Engineer: The target is a barstar (barnase inhibitor) domain-containing protein from Pseudomonadota.

Target sequence: MREFIIDCSEFNDEADFWAAYLSTTQPEGAQLFGRNFDALWDALSAGGPGWPGECVLRFVNTDVLRRWQDGNFYRTLQKIALDSRTIAIHMD

Starting nanobody, numbered sequentially: QVQLQESGGGLVQAGGSLRLSCAVSGIKASDVFSYWYRQAPGKQRELVAIIRILGSISYADSAKGRFTISRDNTKNTVYLQMDNLKPEDTAVYYCNARRHFAAYWGQGTQVTVSS

The predicted pose of the binder on its target:
């Protein structure tokens, strides 16, 4: 099973996170991927654009994500990781 | 039981407009990811527009600036407003709803754009 490791340590903003997701996983329909959590949830729960295929997603050095949206960015990613039934998602 | 019924297709001259409707039953339209696809003769079915559960929207390049997807949760209906239509927009248009890898399709509605 493929494992994608996304190292968050050098991200400056949310756009870097979404760019890293797309460049790392190279999913089908990337140009239709909305680069937001509604779109990530579409991909992971329904096979919509941005679906990375059967894999493990591993986010490392995630403390930087806690700076965004008063911490809500990290909490939303964490909720998606906990609710995912299609692929395993790990966060440090 | 989930069912999708498209309506609003027809014949229109180039430059004209049509509004397609997708009436959703058996599930709330707000609980599914909603897609419009189209398929022209001899071509693969292509994704045109998406409205997601939280309301985010994506358009294919061929639709940007001309088509608008929307959802009316009180009527449980998804719409595709198509403006400035071109002959290359001629296709059968399908609505598609997805949740948990389950996919539901309508029967399609024909859109024909004459030059």

Analyst: All structures and binding effects here are computed, not measured.

Engineer: The first step changes the binder's Ser56 to Asp and His100 to Gly. Does this variant lose affinity?

Analyst: No, it is predicted to gain affinity and becomes the template. In CDR2, Asp56 gives up serine's side-chain hydrogen bond to target Asp38, keeps the backbone one, and adds a bond to target Asn36, whose amide suits a carboxylate. In CDR3, Gly100 loses histidine's backbone bond to target Ser45. Either substitution could account for the gain.

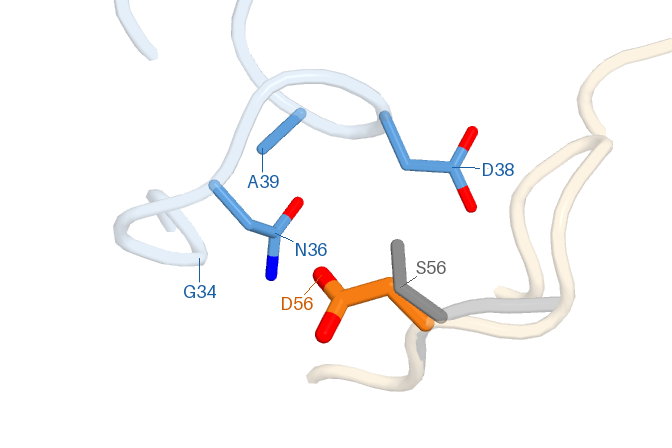
Ser56 to Asp, with the old side chain gray, the new one orange, and target residues, including Asn36 and Asp38, blue. Only one of the repeated predictions is pictured each time, with dashes for its possible hydrogen bonds; the discussion ignores those that don't recur across predictions.

Engineer: How do Arg52 to Pro and Leu54 to Ile affect recognition?

Analyst: Predicted recognition suffers badly, with no reliable pose. In CDR2, Arg52 forms a salt bridge with target Asp42 and hydrogen-bonds to the target's Leu32 backbone, while Leu54's backbone bonds to target Asp38. Proline cannot replace arginine's charge, though isoleucine may share the blame.

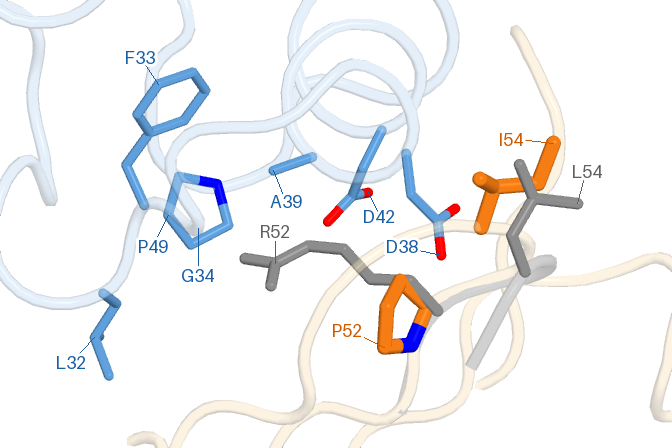
Arg52 to Pro and Leu54 to Ile, overlaid on the template's pose near target Leu32, Asp38 and Asp42.

Engineer: Might Arg52 to Leu with Ser58 to Leu bind more poorly?

Analyst: Yes, far poorer binding is expected, and the binder cannot be placed with confidence. Ser58, also in CDR2, supplies another hydrogen bond to the target's Leu32 backbone. Leucine side chains can make neither that bond nor Arg52's polar contacts.

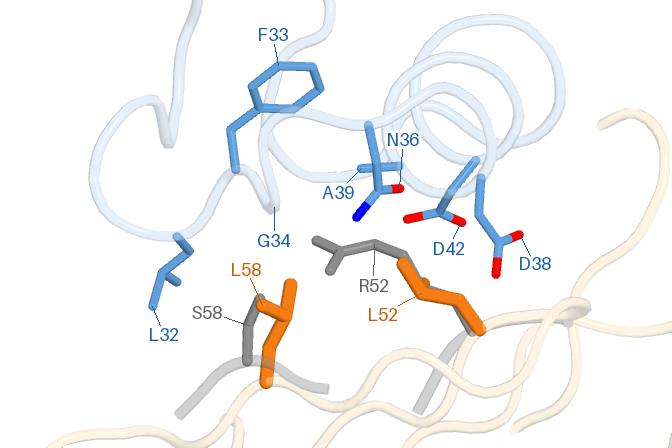
Arg52 to Leu and Ser58 to Leu near target Leu32, Asp38 and Asp42.

Engineer: Do Arg52 to Phe and Ser58 to Asp cost affinity?

Analyst: Yes, the predicted loss is large, with no dependable pose. Phenylalanine offers bulk without charge, and aspartate cannot normally donate a hydrogen bond as serine does. Both plausibly suit this acidic surface poorly.

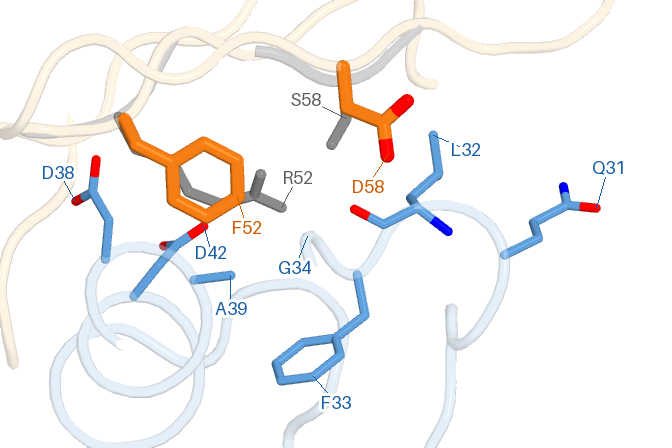
Arg52 to Phe and Ser58 to Asp, overlaid on the template's pose near target Leu32 and Asp42.

Engineer: What happens to recognition with Ser58 to Val and Tyr59 to Val?

Analyst: It suffers greatly in the model, and the pose becomes uncertain. Neighbouring Tyr59 only grazes target Leu32, so I suspect the missing Ser58 hydroxyl, although Tyr59 could support the nanobody's own structure.

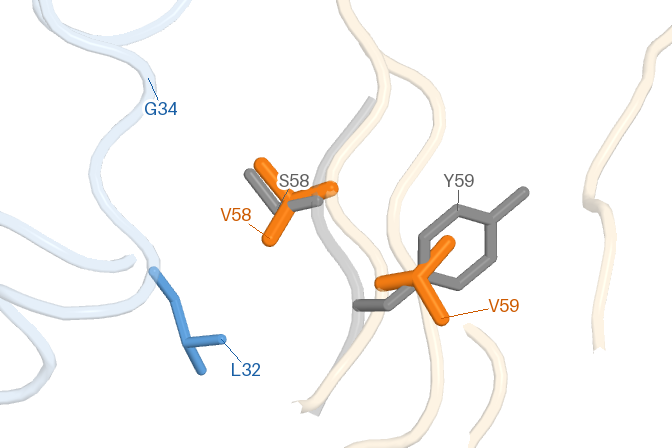
Ser58 to Val and Tyr59 to Val near target Leu32 and Gly34.

Engineer: Might Phe101 to Gln weaken binding?

Analyst: No, it should bind better, and it becomes the template. In CDR3, Phe101 makes a backbone bond to target Ser45 and lies against target Ser45, Ala46, Gly47 and Thr86. Gln101 only brushes Ser45 and Thr86, while binder Ile53 and Leu54 gain contact with target Trp41. Perhaps a flexible, polar side chain suits this fairly polar patch and lets the binder settle differently.

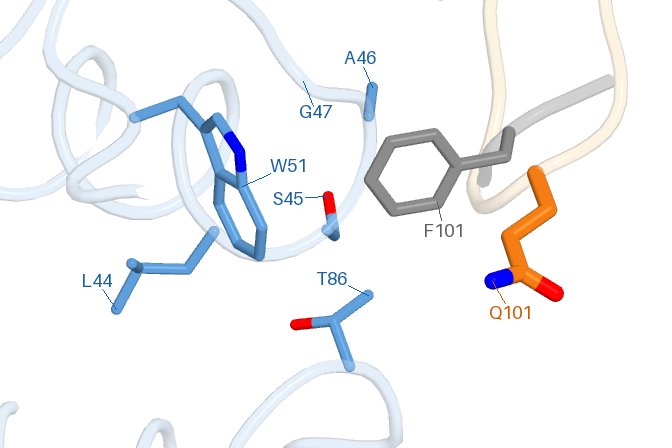
Phe101 to Gln near target Ser45, Ala46 and Thr86.

Engineer: Is affinity lost with Tyr35 to Phe and Arg98 to Ile?

Analyst: Yes, predicted affinity falls sharply, leaving no trustworthy pose. Tyr35 in CDR1 hydrogen-bonds to target Asp42 and rests against target Pro49. Arg98 in CDR3 bonds to the target's Ala46 backbone. Both replacements remove hydrogen-bond donors, so either could be responsible.

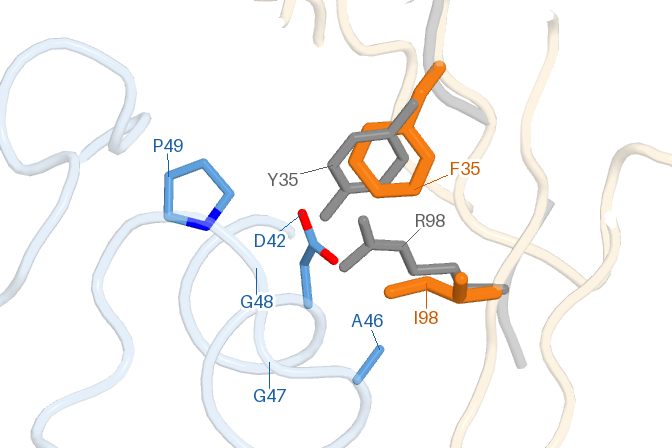
Tyr35 to Phe and Arg98 to Ile, overlaid on the template's pose near target Asp42, Ala46 and Pro49.

Engineer: Can you help me understand the effect of Gly100 to Lys?

Analyst: Predicted recognition suffers, so Gly100 stays. Both residues make only glancing contact with target Ser45 and Ala46, which doesn't explain the drop. Glycine may allow a backbone shape that CDR3 favors.

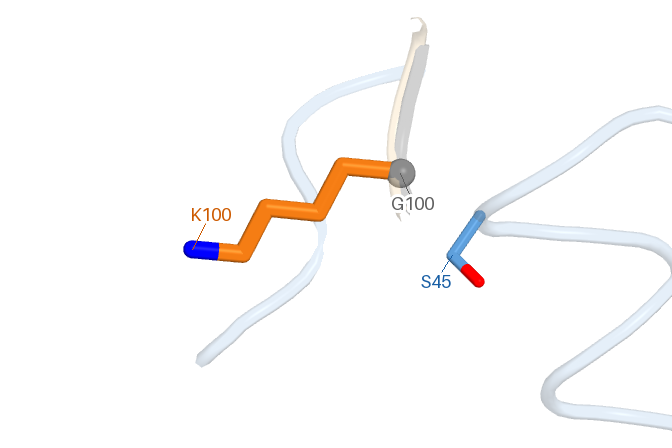
Gly100 to Lys near target Ser45.

Engineer: Would Tyr35 to Gly with Tyr59 to Arg bind more poorly?

Analyst: Yes, much poorer binding is expected, without a clear pose. Glycine removes both the hydroxyl serving target Asp42 and the ring against target Pro49. Arg59 replaces a marginal contact with target Leu32, and its share is unknown.

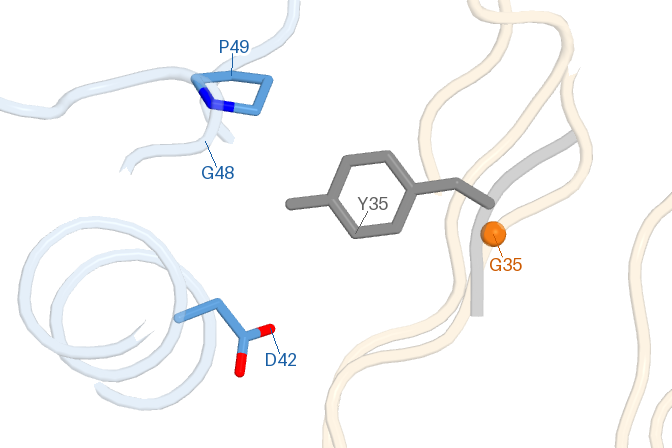
Tyr35 to Gly near target Asp42 and Pro49.

Engineer: Does the variant with Tyr35 to Arg and Gly100 to Asn lose affinity?

Analyst: Yes, a great deal by prediction. Arg35 forms a salt bridge with target Asp42 but loses tyrosine's contact with target Pro49, and Asn100 just skims target Ser45. Binder Ile53 and Leu54 leave target Trp41, and binder Asp56 loses its backbone bond to target Asp38. A new charge pair apparently cannot offset a disturbed fit, whichever substitution causes it.

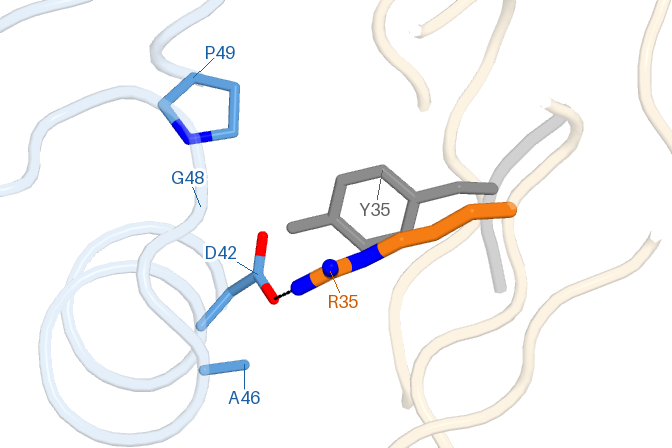
Tyr35 to Arg near target Asp42 and Pro49.

Engineer: How is recognition affected by Tyr35 to Glu and Leu54 to Met?

Analyst: It is predicted to suffer severely, and no convincing pose emerges. Glutamate would put a negative charge beside target Asp42, probably repelling it. Methionine might also fit less well where Leu54 meets target Asp38 and Trp41.

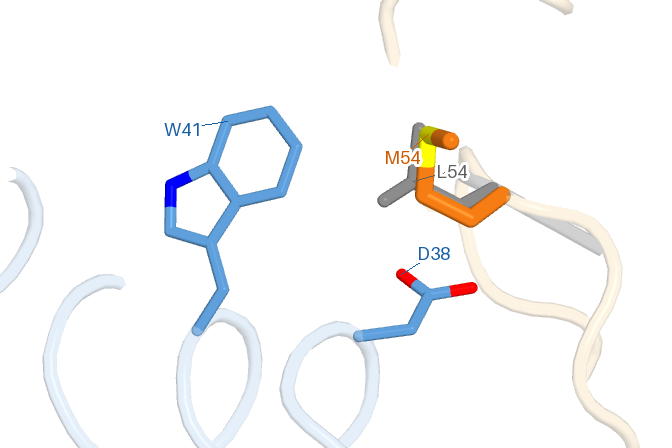
Leu54 to Met, overlaid on the template's pose near target Asp38 and Trp41.

Engineer: Might Ala29 to Val weaken binding?

Analyst: Yes, far weaker binding is expected. Neither residue at this CDR1 position touches the target consistently. Binder Ile53 and Leu54 lose contact with target Trp41, hinting at an indirect shift, but the cause is unclear.

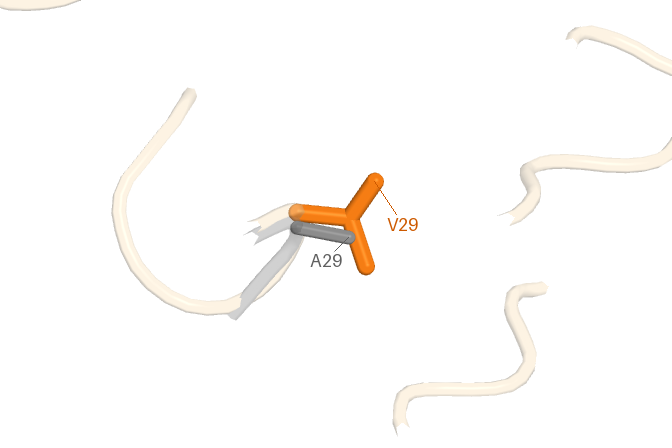
Ala29 to Val, with no target residue close enough to be drawn.

Engineer: Do Ile53 to Val and Asp56 to Trp reduce affinity?

Analyst: Yes, steeply in the model, with the pose unresolved. Ile53 touches target Trp41 and bonds through its backbone to target Asp38. Valine has less reach, while tryptophan removes Asp56's carboxylate from target Asn36 and may crowd the loop.

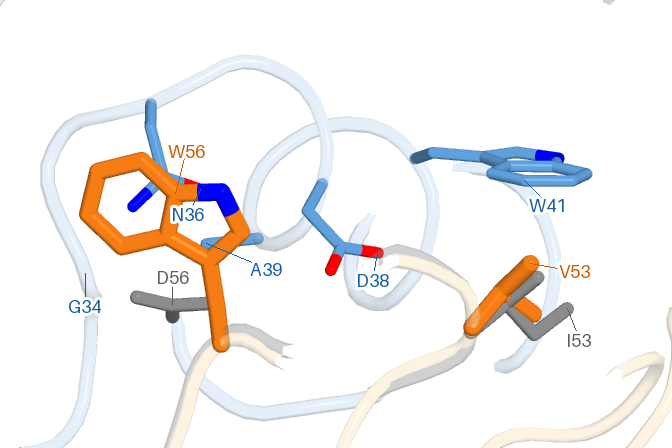
Ile53 to Val and Asp56 to Trp, overlaid on the template's pose near target Asn36, Asp38 and Trp41.

Engineer: What do Tyr35 to Lys and Ser58 to Asp do to recognition?

Analyst: Computed recognition is far worse, with no credible pose. Lysine could pair with target Asp42 but lacks a ring to lay against target Pro49. Asp58 again removes a donor to the target's Leu32 backbone, so the blame cannot be divided.

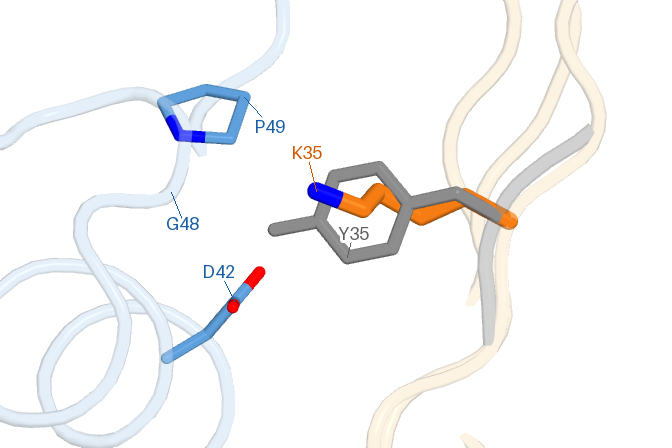
Tyr35 to Lys, overlaid on the template's pose near target Asp42 and Pro49.

Engineer: Might Ile50 to Val with Asp56 to Ser bind more poorly?

Analyst: Yes, it should bind far more poorly, and its placement is uncertain. Valine shortens the CDR2 side chain lying against target Pro49, and serine gives up the carboxylate that bonds to target Asn36. The starting design docks with Ser56, which casts suspicion on Val50, though the CDR3 sequence differs too.

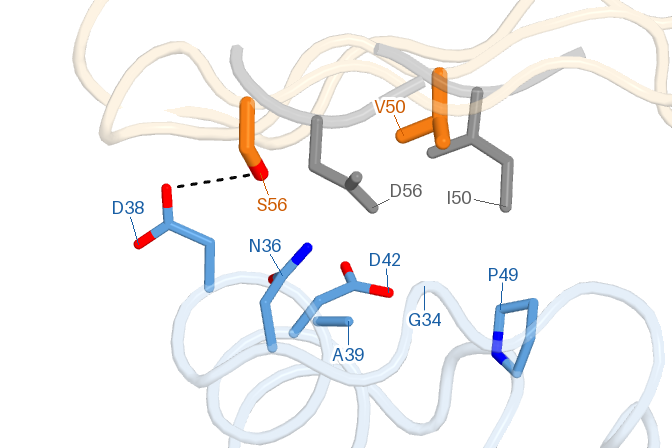
Ile50 to Val and Asp56 to Ser near target Asn36, Asp38 and Pro49.

Engineer: Does combining Ala29 to Val with Ala103 to Gln lose affinity?

Analyst: No, it gains predicted affinity and becomes the template. Gln103 in CDR3 lightly touches target Ala46, where alanine had no consistent contact, and Val29 stays off the target. Since Val29 alone fares far worse, Gln103 makes the difference in this background, though so faint a contact hardly explains it. Both Val29 variants lose the Ile53 and Leu54 contacts with target Trp41, so that loss alone cannot explain the earlier drop.

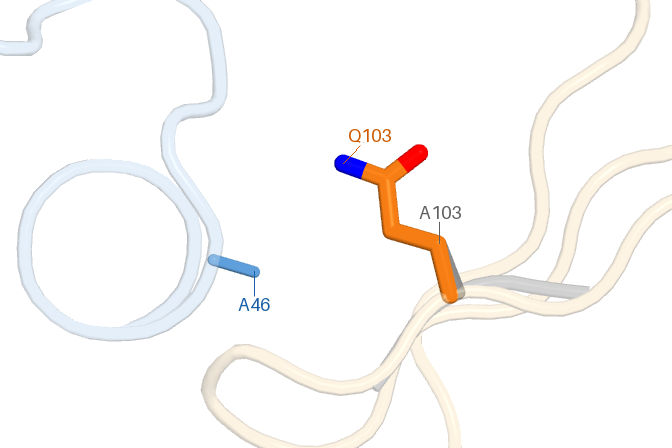
Ala103 to Gln near target Ala46.

Engineer: Which design is best overall?

Analyst: This one, carrying Val29, Asp56, Gly100, Gln101 and Gln103. It is predicted to bind far better than the start, with a confidently modelled interface.

Final sequence: QVQLQESGGGLVQAGGSLRLSCAVSGIKVSDVFSYWYRQAPGKQRELVAIIRILGDISYADSAKGRFTISRDNTKNTVYLQMDNLKPEDTAVYYCNARRGQAQYWGQGTQVTVSS

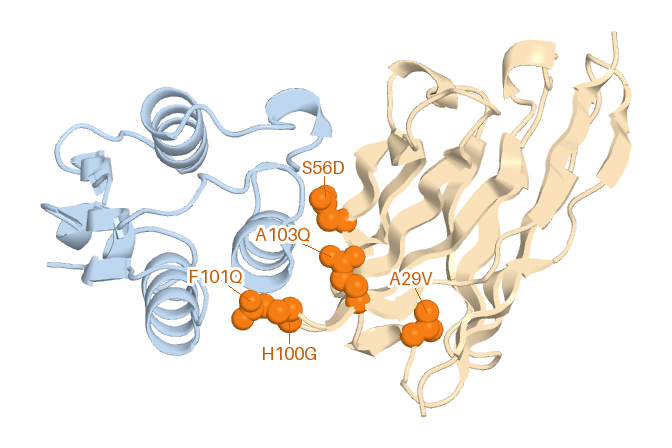
The final complex, with the target pale blue, the binder pale orange, and side chains that differ from the start as orange spheres.

Engineer: What does this target want from a binder?

Analyst: The predictions favor hydrogen-bond donors and snug packing around its acidic helix. Binder Arg52 supplies positive charge to target Asp42, and Tyr35 offers that residue a hydroxyl while its ring joins Ile50 against target Pro49. The binder's backbone from Ile53 to Asp56 holds target Asp38, with Asp56 also bonding to target Asn36. Binder Arg52 and Ser58 bond to the target's Leu32 backbone, Arg98 bonds to that of Ala46, and the aromatic Phe33 covers target Trp41.

In CDR3, the predictions favor glycine over lysine at 100, glutamine over phenylalanine at 101, and glutamine at 103 when Val29 is present. They argue against Val29 alone, trimming Ile50, crowding position 56, or replacing Tyr35, Arg52, Ser58 or Arg98. Apart from Val29, those warnings rest on paired substitutions, so each position's individual importance remains an inference.